# Mutations in a nanobody designed against 7,8-dihydroneopterin aldolase

Target, 7,8-dihydroneopterin aldolase from Bacteroidota: MDVIRLRNIRLYAFHGCLPQETAIGTDYRVDLWVWGDLTQSKKSDNLADTVDYVRLHAIVAREMAQPAKLLEHVVERILQAIWTQEPQVLRAKVRVEKLSPPIGGDVAGVSITVDEYKPN

Starting nanobody (numbered sequentially along the chain): QVQLAESGGGLVQPGGSLRLSCSASGGIDSLKAMGWYRQAPGKQRELVASIASDIVAATNYADSVKGRFTISRDNVEKRVYLEMNNLKPEDTAVYYCNARGRRSDYWGQGTQVTVSS

Co-folded model of the target and the binder:
């Protein structure tokens, strides 16, 4: 199975439960891996036959732009959008990292990573 | 040195509309977000709306203003707007423009919004 990776998607967003997180926001990094069968697009050289990484990026950007309390909720929204909008994707791994989290210590980031096969 | 200038405040009747504008001058290196906060007498300053400066332009609104207020920005001029519709007496406050840069927050001097009969 072939993999397409969007590495280190950087954006600013307002996820979290604390007023500082939702009011001020912070930097996020998103990594996305999608597994699918690219046999047809390898042969045809046709954009319609591939998993379009421009659409994958648009999914991530849209879901990250909508504030959520929990990072796993955002990850779930991203995965569900991929299953619905990119039917050739058979497996997806998503990592969402909040940089400089307000947790009282010197922590560079907190992240959640989910790696799932497309549900039946 | 970053300076923020608000405009558009004033006196308006309940149900009326105002549009606030804020421009940033000086060098905001790596601008991250801009937004509006407000402070009524005897109350803590609270978020009204924020908008991210990247192409995604994520937004966040206080629950009390959702559906009535709209934040927007000018991509070229480092300017942010707050369109306030269906104003209520409880919206009366000093409204402050805020900009978050790489290292710190910057604040305007504030503009008074008064909603009264």
């Amino acid at each position: 199975m072939d993999v397409i990776r969007l590495r280190n998607i950087r954006l600013y967003a307002f996820h979290g439960c604390l007023p500082q997180e939702t009011a001020i926001g912070t930097d996020y990094r998103v990594d996305l891996w999608v597994w699918g069968d690219l046999t047809q697009s390898k042969k045809s050289d046709n954009l319609a036959d591939t998993v379009d990484y421009v659409r994958l990026h648009a999914i991530v950007a849209r879901e990250m732009a909508q504030p959520a309390k929990l990072l796993e909720h955002v990850v779930e929204r991203i995965l569900q959008a991929i299953w619905t909008q990119e039917p050739q994707v058979l497996r997806a791994k998503v990592r969402v990292e909040k940089l400089s989290p307000p947790i009282g210590g010197d922590v560079a980031g907190v992240s959640i990573t989910v790696d799932e096969y497309k549900p039946n | 040195q970053v300076q923020l200038a608000e405009s558009g405040g004033g006196l308006v009747q309940p149900g009326g509309s105002l549009r606030l504008s804020c421009s940033a001058s000086g060098g905001i290196d790596s601008l991250k977000a801009m937004g509006w906060y407000r402070q009524a007498p005897g109350k803590q300053r609270e978020l009204v709306a924020s908008i991210a400066s990247d192409i995604v332009a994520a937004t966040n609104y206080a629950d009390s203003v959702k559906g009535r207020f709209t934040i927007s920005r000018d991509n070229v001029e480092k300017r942010v707007y707050l369109e306030m519709n269906n104003l209520k007496p409880e919206d009366t406050a000093v409204y402050y423009c805020n900009a978050r840069g790489r290292r710190s927050d910057y604040w305007g001097q504030g503009t008074q919004v008064t909603v009264s009969s």

All structures were computer-generated, and the binding effects were predicted from them rather than measured.

## 1. p.Ile51Pro and p.Arg100Ser

In silico, p.Ile51Pro (CDR2) with p.Arg100Ser (CDR3) sharply lowered affinity relative to the starting nanobody, which remained the working design. Binder Ile51 had only grazed target Phe14, while Arg100 had rested against target Ile24. The mutant could not be placed reliably. Serine may have been too short to reach Ile24, or proline, which lacks a backbone NH, may have disturbed the start of CDR2.

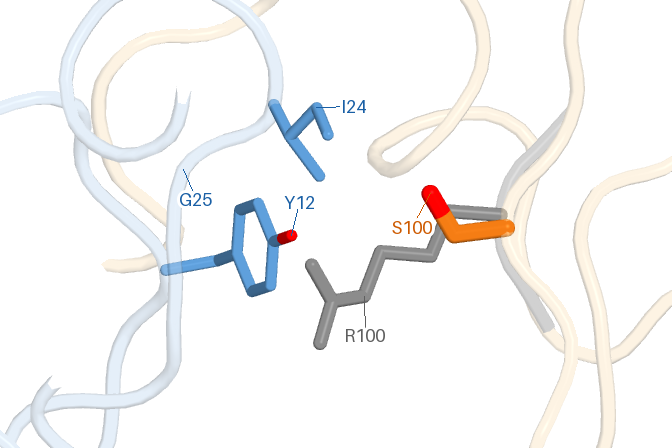
Binder p.Arg100Ser, overlaid on the earlier pose near Tyr12, Ile24 and Gly25, with the old side chain gray, the new one orange and target residues blue. The close-ups each come from a single predicted structure, whose polar contacts are dashed; some don't hold up in repeat predictions, and the text doesn't count them.

## 2. p.Lys32Phe, p.Ala33Val, p.Ser50Met and p.Ala58Ile

After p.Lys32Phe and p.Ala33Val (CDR1) with p.Ser50Met and p.Ala58Ile (CDR2), the binder showed a large predicted loss in affinity. Binder Lys32 and Ala33 had contacted target Tyr12, and Ser50 and Ala58 target Phe14. No dependable binding mode emerged. The new side chains could form neither the Lys32 salt bridge to target Asp27 nor a hydroxyl hydrogen bond like the one Ser50 probably donated to the target's Ala23 backbone.

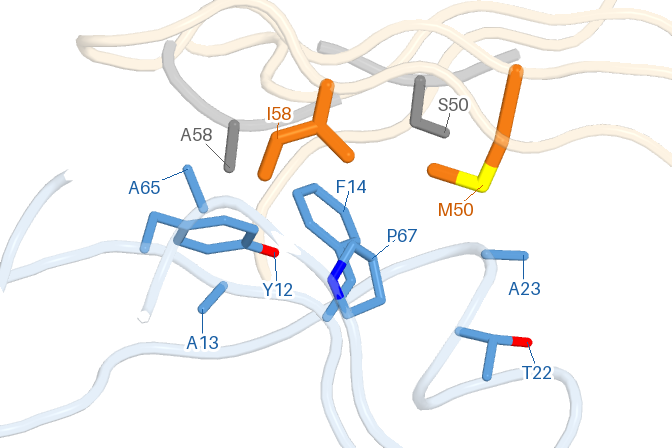
Binder p.Ala58Ile and p.Ser50Met near target Phe14, Ala23 and Ala65.

## 3. p.Ala33Pro

The complex bearing p.Ala33Pro (CDR1) was predicted to be far looser than that of the working design. Binder Ala33 had lain against Tyr12 on a target strand, whereas the mutant's position was uncertain. Proline restricts the backbone, which may have been unfavorable in this sequence context, but the contacts did not establish a cause.

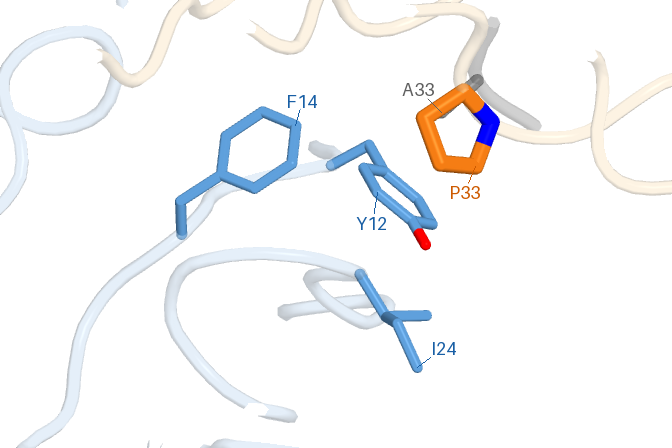
Binder p.Ala33Pro near target Tyr12, Phe14 and Ile24.

## 4. p.Ala52Tyr, p.Ala58Phe, p.Arg100Met and p.Asp105Leu

In silico, p.Ala52Tyr and p.Ala58Phe (CDR2) with p.Arg100Met and p.Asp105Leu (CDR3) greatly reduced affinity. Binder Ala52 had touched target Tyr12, Ala58 target Phe14 and Ala65, and Arg100 target Ile24; Asp105 had no consistent partner. The mutant had no reliable pose. Two aromatic rings may have overfilled spaces previously occupied by methyl groups.

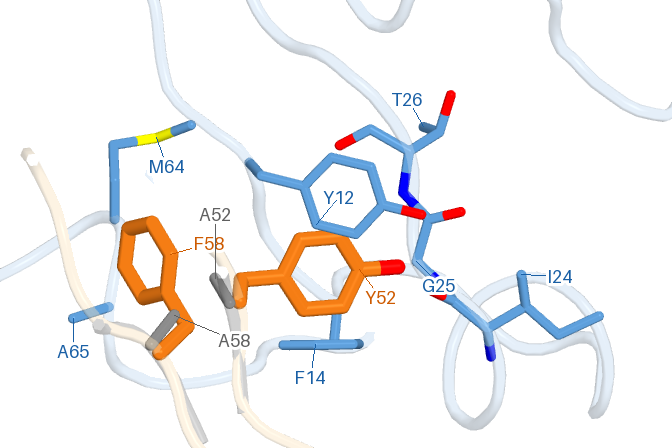
Binder p.Ala58Phe and p.Ala52Tyr, overlaid on the earlier pose near target Tyr12, Phe14 and Ala65.

## 5. p.Lys32Leu and p.Ala58Ile

With p.Lys32Leu (CDR1) and p.Ala58Ile (CDR2), the binder showed a steep fall in computed affinity. Its orientation on the target was unresolved. Leucine kept a greasy surface like the one binder Lys32 had offered target Tyr12, but lacked the charge for target Asp27. Branched isoleucine may also have crowded target Phe14 and Ala65.

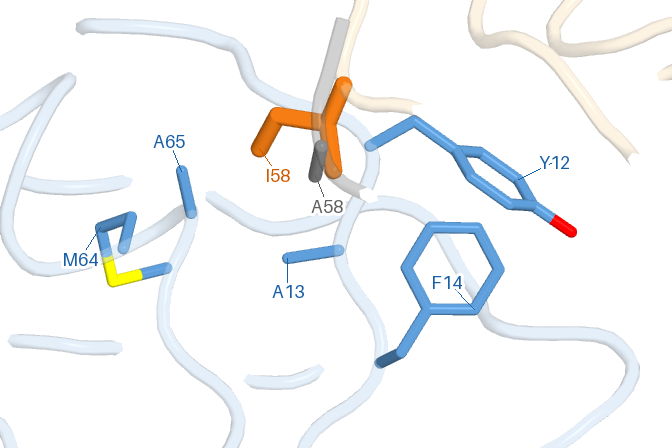
Binder p.Ala58Ile near target Phe14, Met64 and Ala65.

## 6. p.Ile28Thr, p.Ala33Pro, p.Val56Thr and p.Gly101Thr

The complex carrying p.Ile28Thr and p.Ala33Pro (CDR1), p.Val56Thr (CDR2) and p.Gly101Thr (CDR3) was modelled as much looser. Binder Val56 had nestled against target Leu11, Ala61 and Ala65, and Ala33 against target Tyr12; Ile28 and Gly101 had no stable contacts. The mutant could not be positioned with confidence. It shared the proline of mutant 3, but the four effects were inseparable.

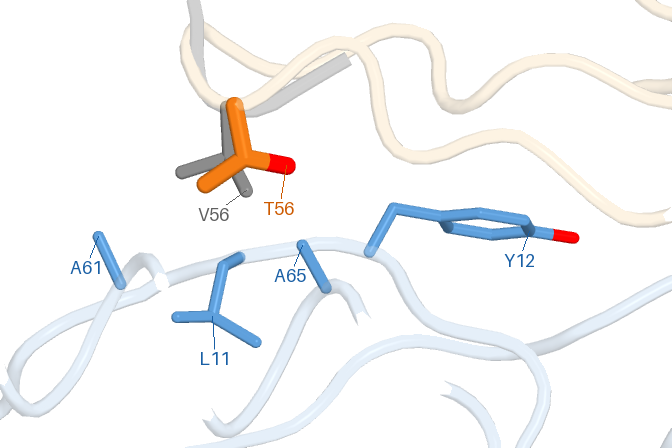
Binder p.Val56Thr, overlaid on the earlier pose near target Leu11, Ala61 and Ala65.

## 7. p.Ala33Pro, p.Ile55Tyr, p.Val56Thr and p.Thr59Ser

In silico, p.Ala33Pro (CDR1) with p.Ile55Tyr, p.Val56Thr and p.Thr59Ser (CDR2) raised affinity, and this mutant became the working design. Binder Ile55 had lacked a steady partner, but Tyr55 lay against target Leu11 and His57 and hydrogen-bonded to that histidine. Pro33 reached target Phe14 and Ile24 as well as Tyr12. Binder Ala52 gained contact with Phe14, and Asp54 with Tyr12. Thr56 touched the target more lightly than valine had, and Ser59 stayed peripheral.

Tyrosine, with a ring for leucine and a hydroxyl for histidine, was a plausible contributor, although it was not tested alone. The different result from mutants 3 and 6 suggested that the effect of Pro33 depended on the accompanying mutations.

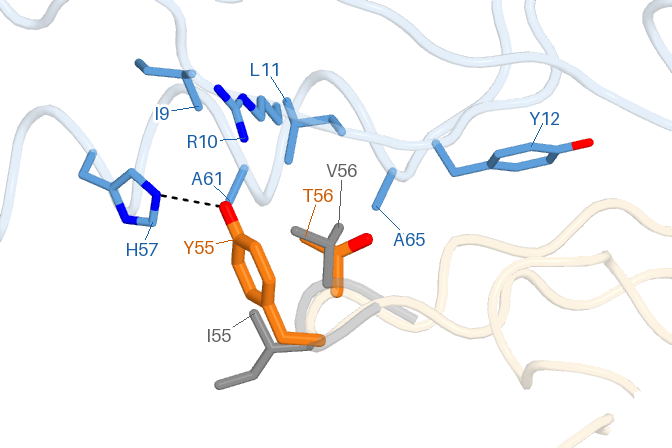
Binder p.Val56Thr and p.Ile55Tyr near target Leu11, His57, Ala61 and Ala65.

## 8. p.Leu31Phe, p.Pro33Lys, p.Ala52Gly and p.Tyr55Lys

After p.Leu31Phe and p.Pro33Lys (CDR1) with p.Ala52Gly and p.Tyr55Lys (CDR2), the binder showed a major predicted loss in affinity against the new working design. No convincing pose was found. Binder Leu31 had merely brushed target Tyr12, but Pro33, Ala52 and Tyr55 had all covered nonpolar target surface. Lysines probably suited that surface poorly, and glycine removed the methyl group beside target Tyr12 and Phe14.

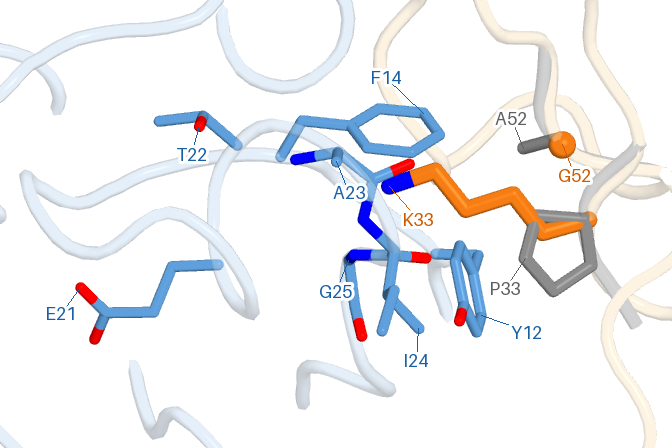
Binder p.Pro33Lys and p.Ala52Gly, overlaid on the earlier pose near target Tyr12, Phe14 and Ile24.

## 9. p.Ser50Ala, p.Ala52Leu, p.Tyr55Trp and p.Ser59Gly

The complex with p.Ser50Ala, p.Ala52Leu, p.Tyr55Trp and p.Ser59Gly, all in CDR2, was expected to be far looser. Its geometry was uncertain. The mutations removed the hydroxyls of binder Ser50 and Tyr55, the residues that had hydrogen-bonded to the target's Ala23 backbone and His57. Leu52 may also have been too bulky beside target Tyr12 and Phe14, whereas Ser59 had made only glancing contacts.

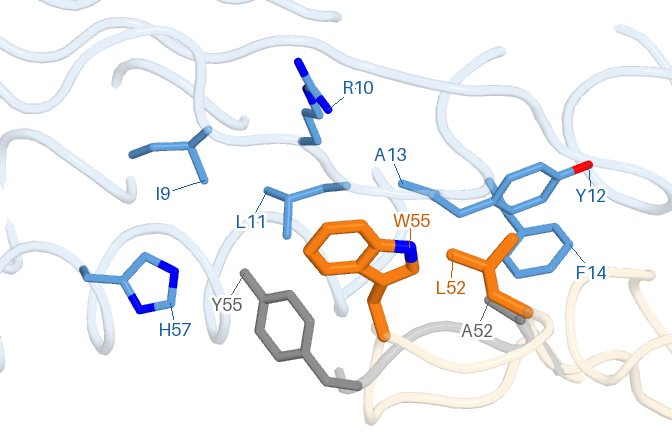
Binder p.Tyr55Trp and p.Ala52Leu, overlaid on the earlier pose near target Leu11, Tyr12, Phe14 and His57.

## 10. p.Leu31Trp, p.Pro33Leu, p.Ser50Asn and p.Ala52Phe

In silico, p.Leu31Trp and p.Pro33Leu (CDR1) with p.Ser50Asn and p.Ala52Phe (CDR2) weakened binding substantially. The mutant lacked a trustworthy placement. All four original binder residues had been near target Tyr12 or Phe14, and every replacement was larger. Crowding around these two rings was therefore a reasonable explanation.

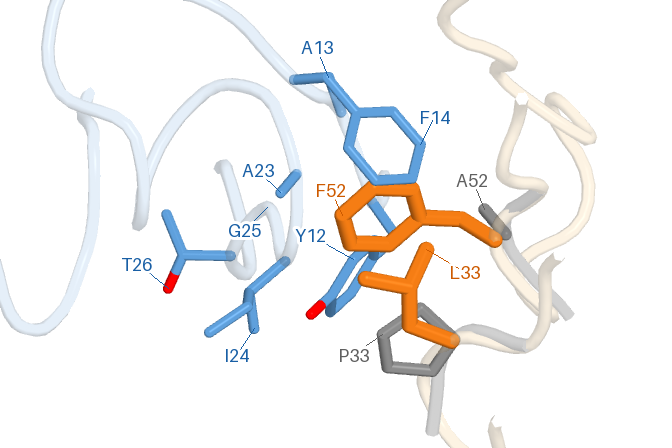
Binder p.Ala52Phe and p.Pro33Leu, overlaid on the earlier pose near target Tyr12, Phe14 and Ile24.

## 11. p.Ser53Met

After p.Ser53Met (CDR2), the binder showed a predicted gain in affinity, and the mutation joined the working design. Neither serine nor methionine contacted the target consistently, and binder Pro33 lost its contact with target Ile24. The contacts thus did not explain the gain; an indirect effect on CDR2 shape was possible.

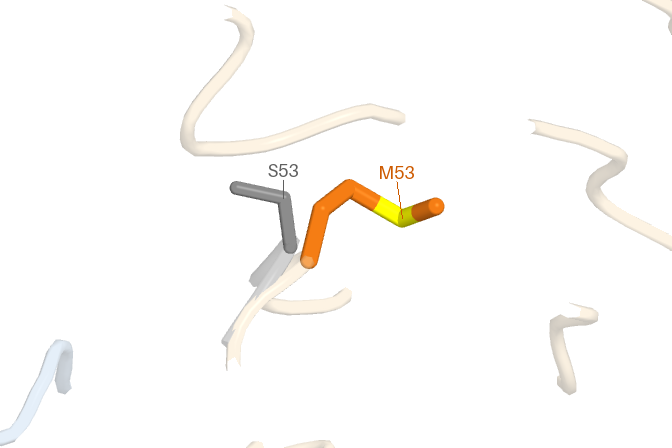
Binder p.Ser53Met, with no target residue close enough to be drawn.

## 12. p.Ala52Lys and p.Ala58Ser

The complex bearing p.Ala52Lys and p.Ala58Ser (CDR2) was computed to be much looser than that of the working design. Binder Ala52 had sat against target Tyr12, and Ala58 against target Phe14 and Ala65. No reliable arrangement replaced these contacts. Burying a charge or a hydroxyl against such largely nonpolar surfaces may have cost hydration without compensation.

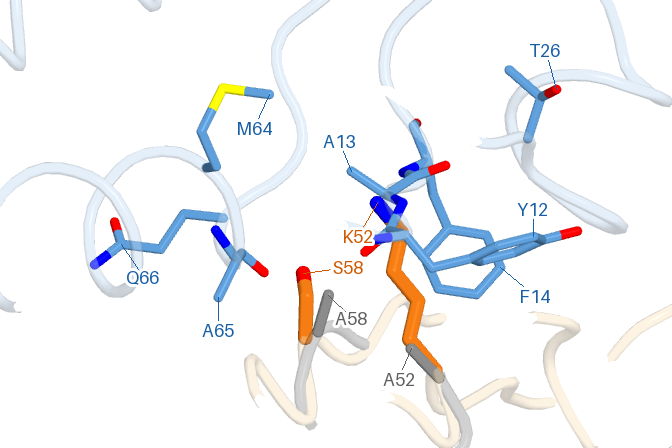
Binder p.Ala58Ser and p.Ala52Lys, overlaid on the earlier pose near target Tyr12, Phe14 and Ala65.

## 13. p.Asp54Tyr and p.Tyr55His

In silico, p.Asp54Tyr with p.Tyr55His (CDR2) cut affinity severely. In the working design, binder Asp54 and Tyr55 hydrogen-bonded to the target backbone at Tyr12 and Arg10, respectively, and Tyr55 also engaged target Leu11 and His57. The mutant's binding mode was unclear. Tyrosine may have fitted poorly against the strand, and the shorter histidine may not have spanned the same partners.

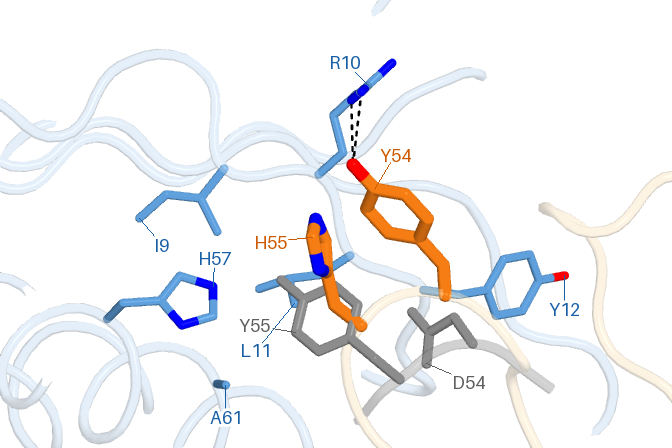
Binder p.Tyr55His and p.Asp54Tyr near target Arg10, Leu11, Tyr12 and His57.

## 14. p.Ala52Leu, p.Asp54Ser, p.Ala58Gly and p.Ser59Trp

With p.Ala52Leu, p.Asp54Ser, p.Ala58Gly and p.Ser59Trp, all in CDR2, the binder showed a large drop in expected affinity. It could not be located confidently on the target. Binder positions 52 and 54, both against target Tyr12, gained bulk and lost a carboxylate, respectively. Glycine removed the methyl facing target Phe14 and Ala65, and tryptophan enlarged a marginal contact. Any of these could have spoiled the fit.

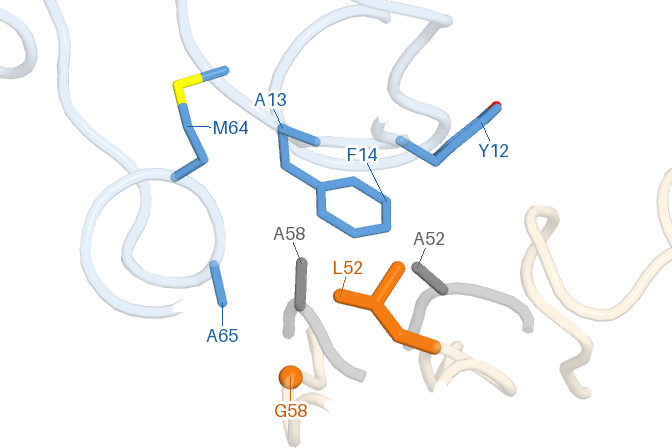
Binder p.Ala52Leu and p.Ala58Gly near target Tyr12, Phe14 and Ala65.

## 15. p.Lys32Phe, p.Asp54Phe, p.Ala58Gly and p.Arg100Phe

The complex carrying p.Lys32Phe (CDR1), p.Asp54Phe and p.Ala58Gly (CDR2) and p.Arg100Phe (CDR3) was predicted to be far looser. The binder adopted a different pose, in which Phe32 and Phe54 had no steady partners and Gly58 skimmed target Pro87 and Gln88. Phe100 contacted target Thr84 and Gln85 and made a backbone hydrogen bond to target Arg55. Losing the salt bridge to target Asp27 and the hydrogen bond to target Tyr12 may have released the original pose.

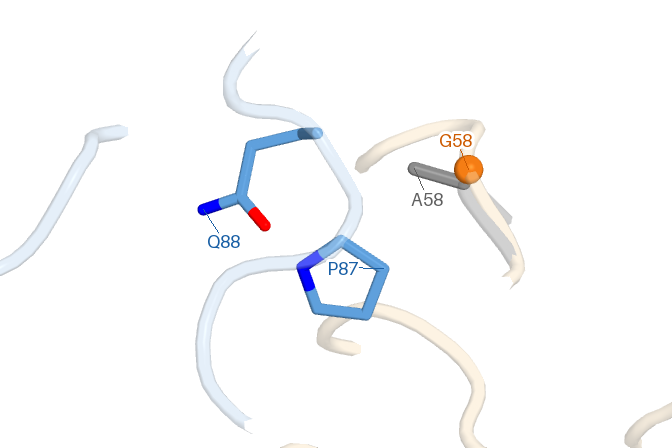
Binder p.Ala58Gly near target Pro87 and Gln88, with the previous binder overlaid on the new pose.

## 16. p.Pro33Val and p.Ser50Thr

In silico, p.Pro33Val (CDR1) with p.Ser50Thr (CDR2) increased affinity, and both mutations entered the working design. Binder Val33 retained proline's contact with target Phe14 but not with Tyr12. Thr50 kept serine's Phe14 contact and hydrogen bond to the target's Ala23 backbone, and added packing against Ala23. Threonine plausibly helped by supplying a methyl while preserving the hydroxyl, although neither mutation was isolated.

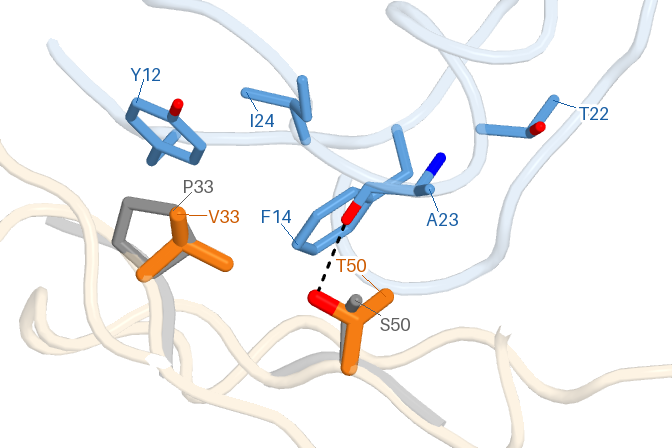
Binder p.Pro33Val and p.Ser50Thr near target Tyr12, Phe14 and Ala23.

## 17. p.Lys32Arg and p.Thr50Lys

After p.Lys32Arg (CDR1) and p.Thr50Lys (CDR2), the binder showed a large predicted loss in affinity. Binder Arg32 preserved both the contact with target Tyr12 and the salt bridge to Asp27. Lys50 still touched target Phe14 and Ala23 but lost the backbone hydrogen bond. This pointed to position 50 as the likelier cause, without excluding a cost from arginine.

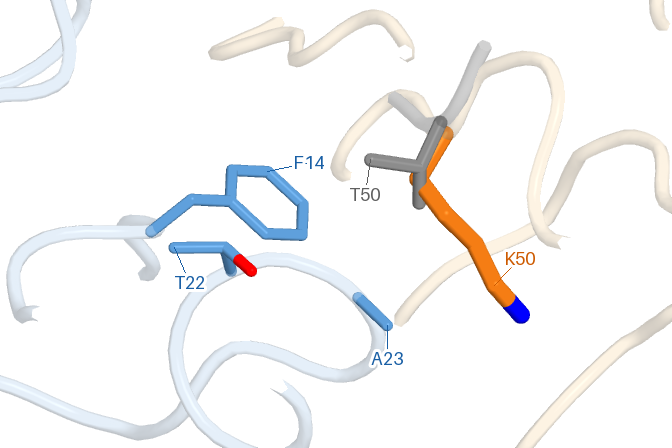
Binder p.Thr50Lys near target Phe14, Thr22 and Ala23.

## Final design and target preferences

Mutant 16 was the best design overall, with a confidently modelled interface and far stronger predicted binding than the starting nanobody. It carried p.Ala33Val, p.Ser50Thr, p.Ser53Met, p.Ile55Tyr, p.Val56Thr and p.Thr59Ser.

Final sequence: QVQLAESGGGLVQPGGSLRLSCSASGGIDSLKVMGWYRQAPGKQRELVATIAMDYTAASNYADSVKGRFTISRDNVEKRVYLEMNNLKPEDTAVYYCNARGRRSDYWGQGTQVTVSS

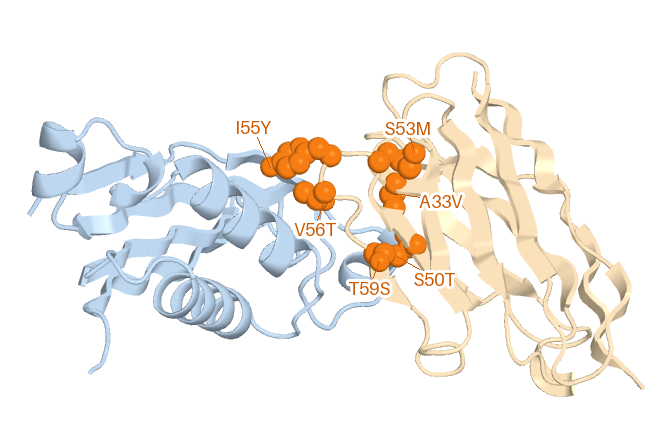
The whole final complex, with the target pale blue, the binder pale orange and side chains that differ from the start as orange spheres.

The predictions favored compact binder side chains around target Tyr12 and Phe14: alanine at 52 and 58, and valine or proline at 33, depending on context. They also favored well-placed polar groups: a small hydroxyl residue at binder position 50 for the target's Ala23 backbone, Asp54 for its Tyr12 backbone, Tyr55 for its Arg10, Leu11 and His57, and Lys32 for its Asp27. Binder Thr56 and Arg100 covered target Leu11 and Ile24, respectively. Framework residues Leu47 (against target Ala23) and Asn60 (against target Thr22, Phe14 and Pro67) completed the interface but were never varied.

The predictions disfavored replacing either alanine, whether with bulkier, polar or smaller residues, removing the hydroxyl at 50 or 55, and removing the charge at 32, 54 or 100. Because these changes came in combination, the evidence against each one remained indirect.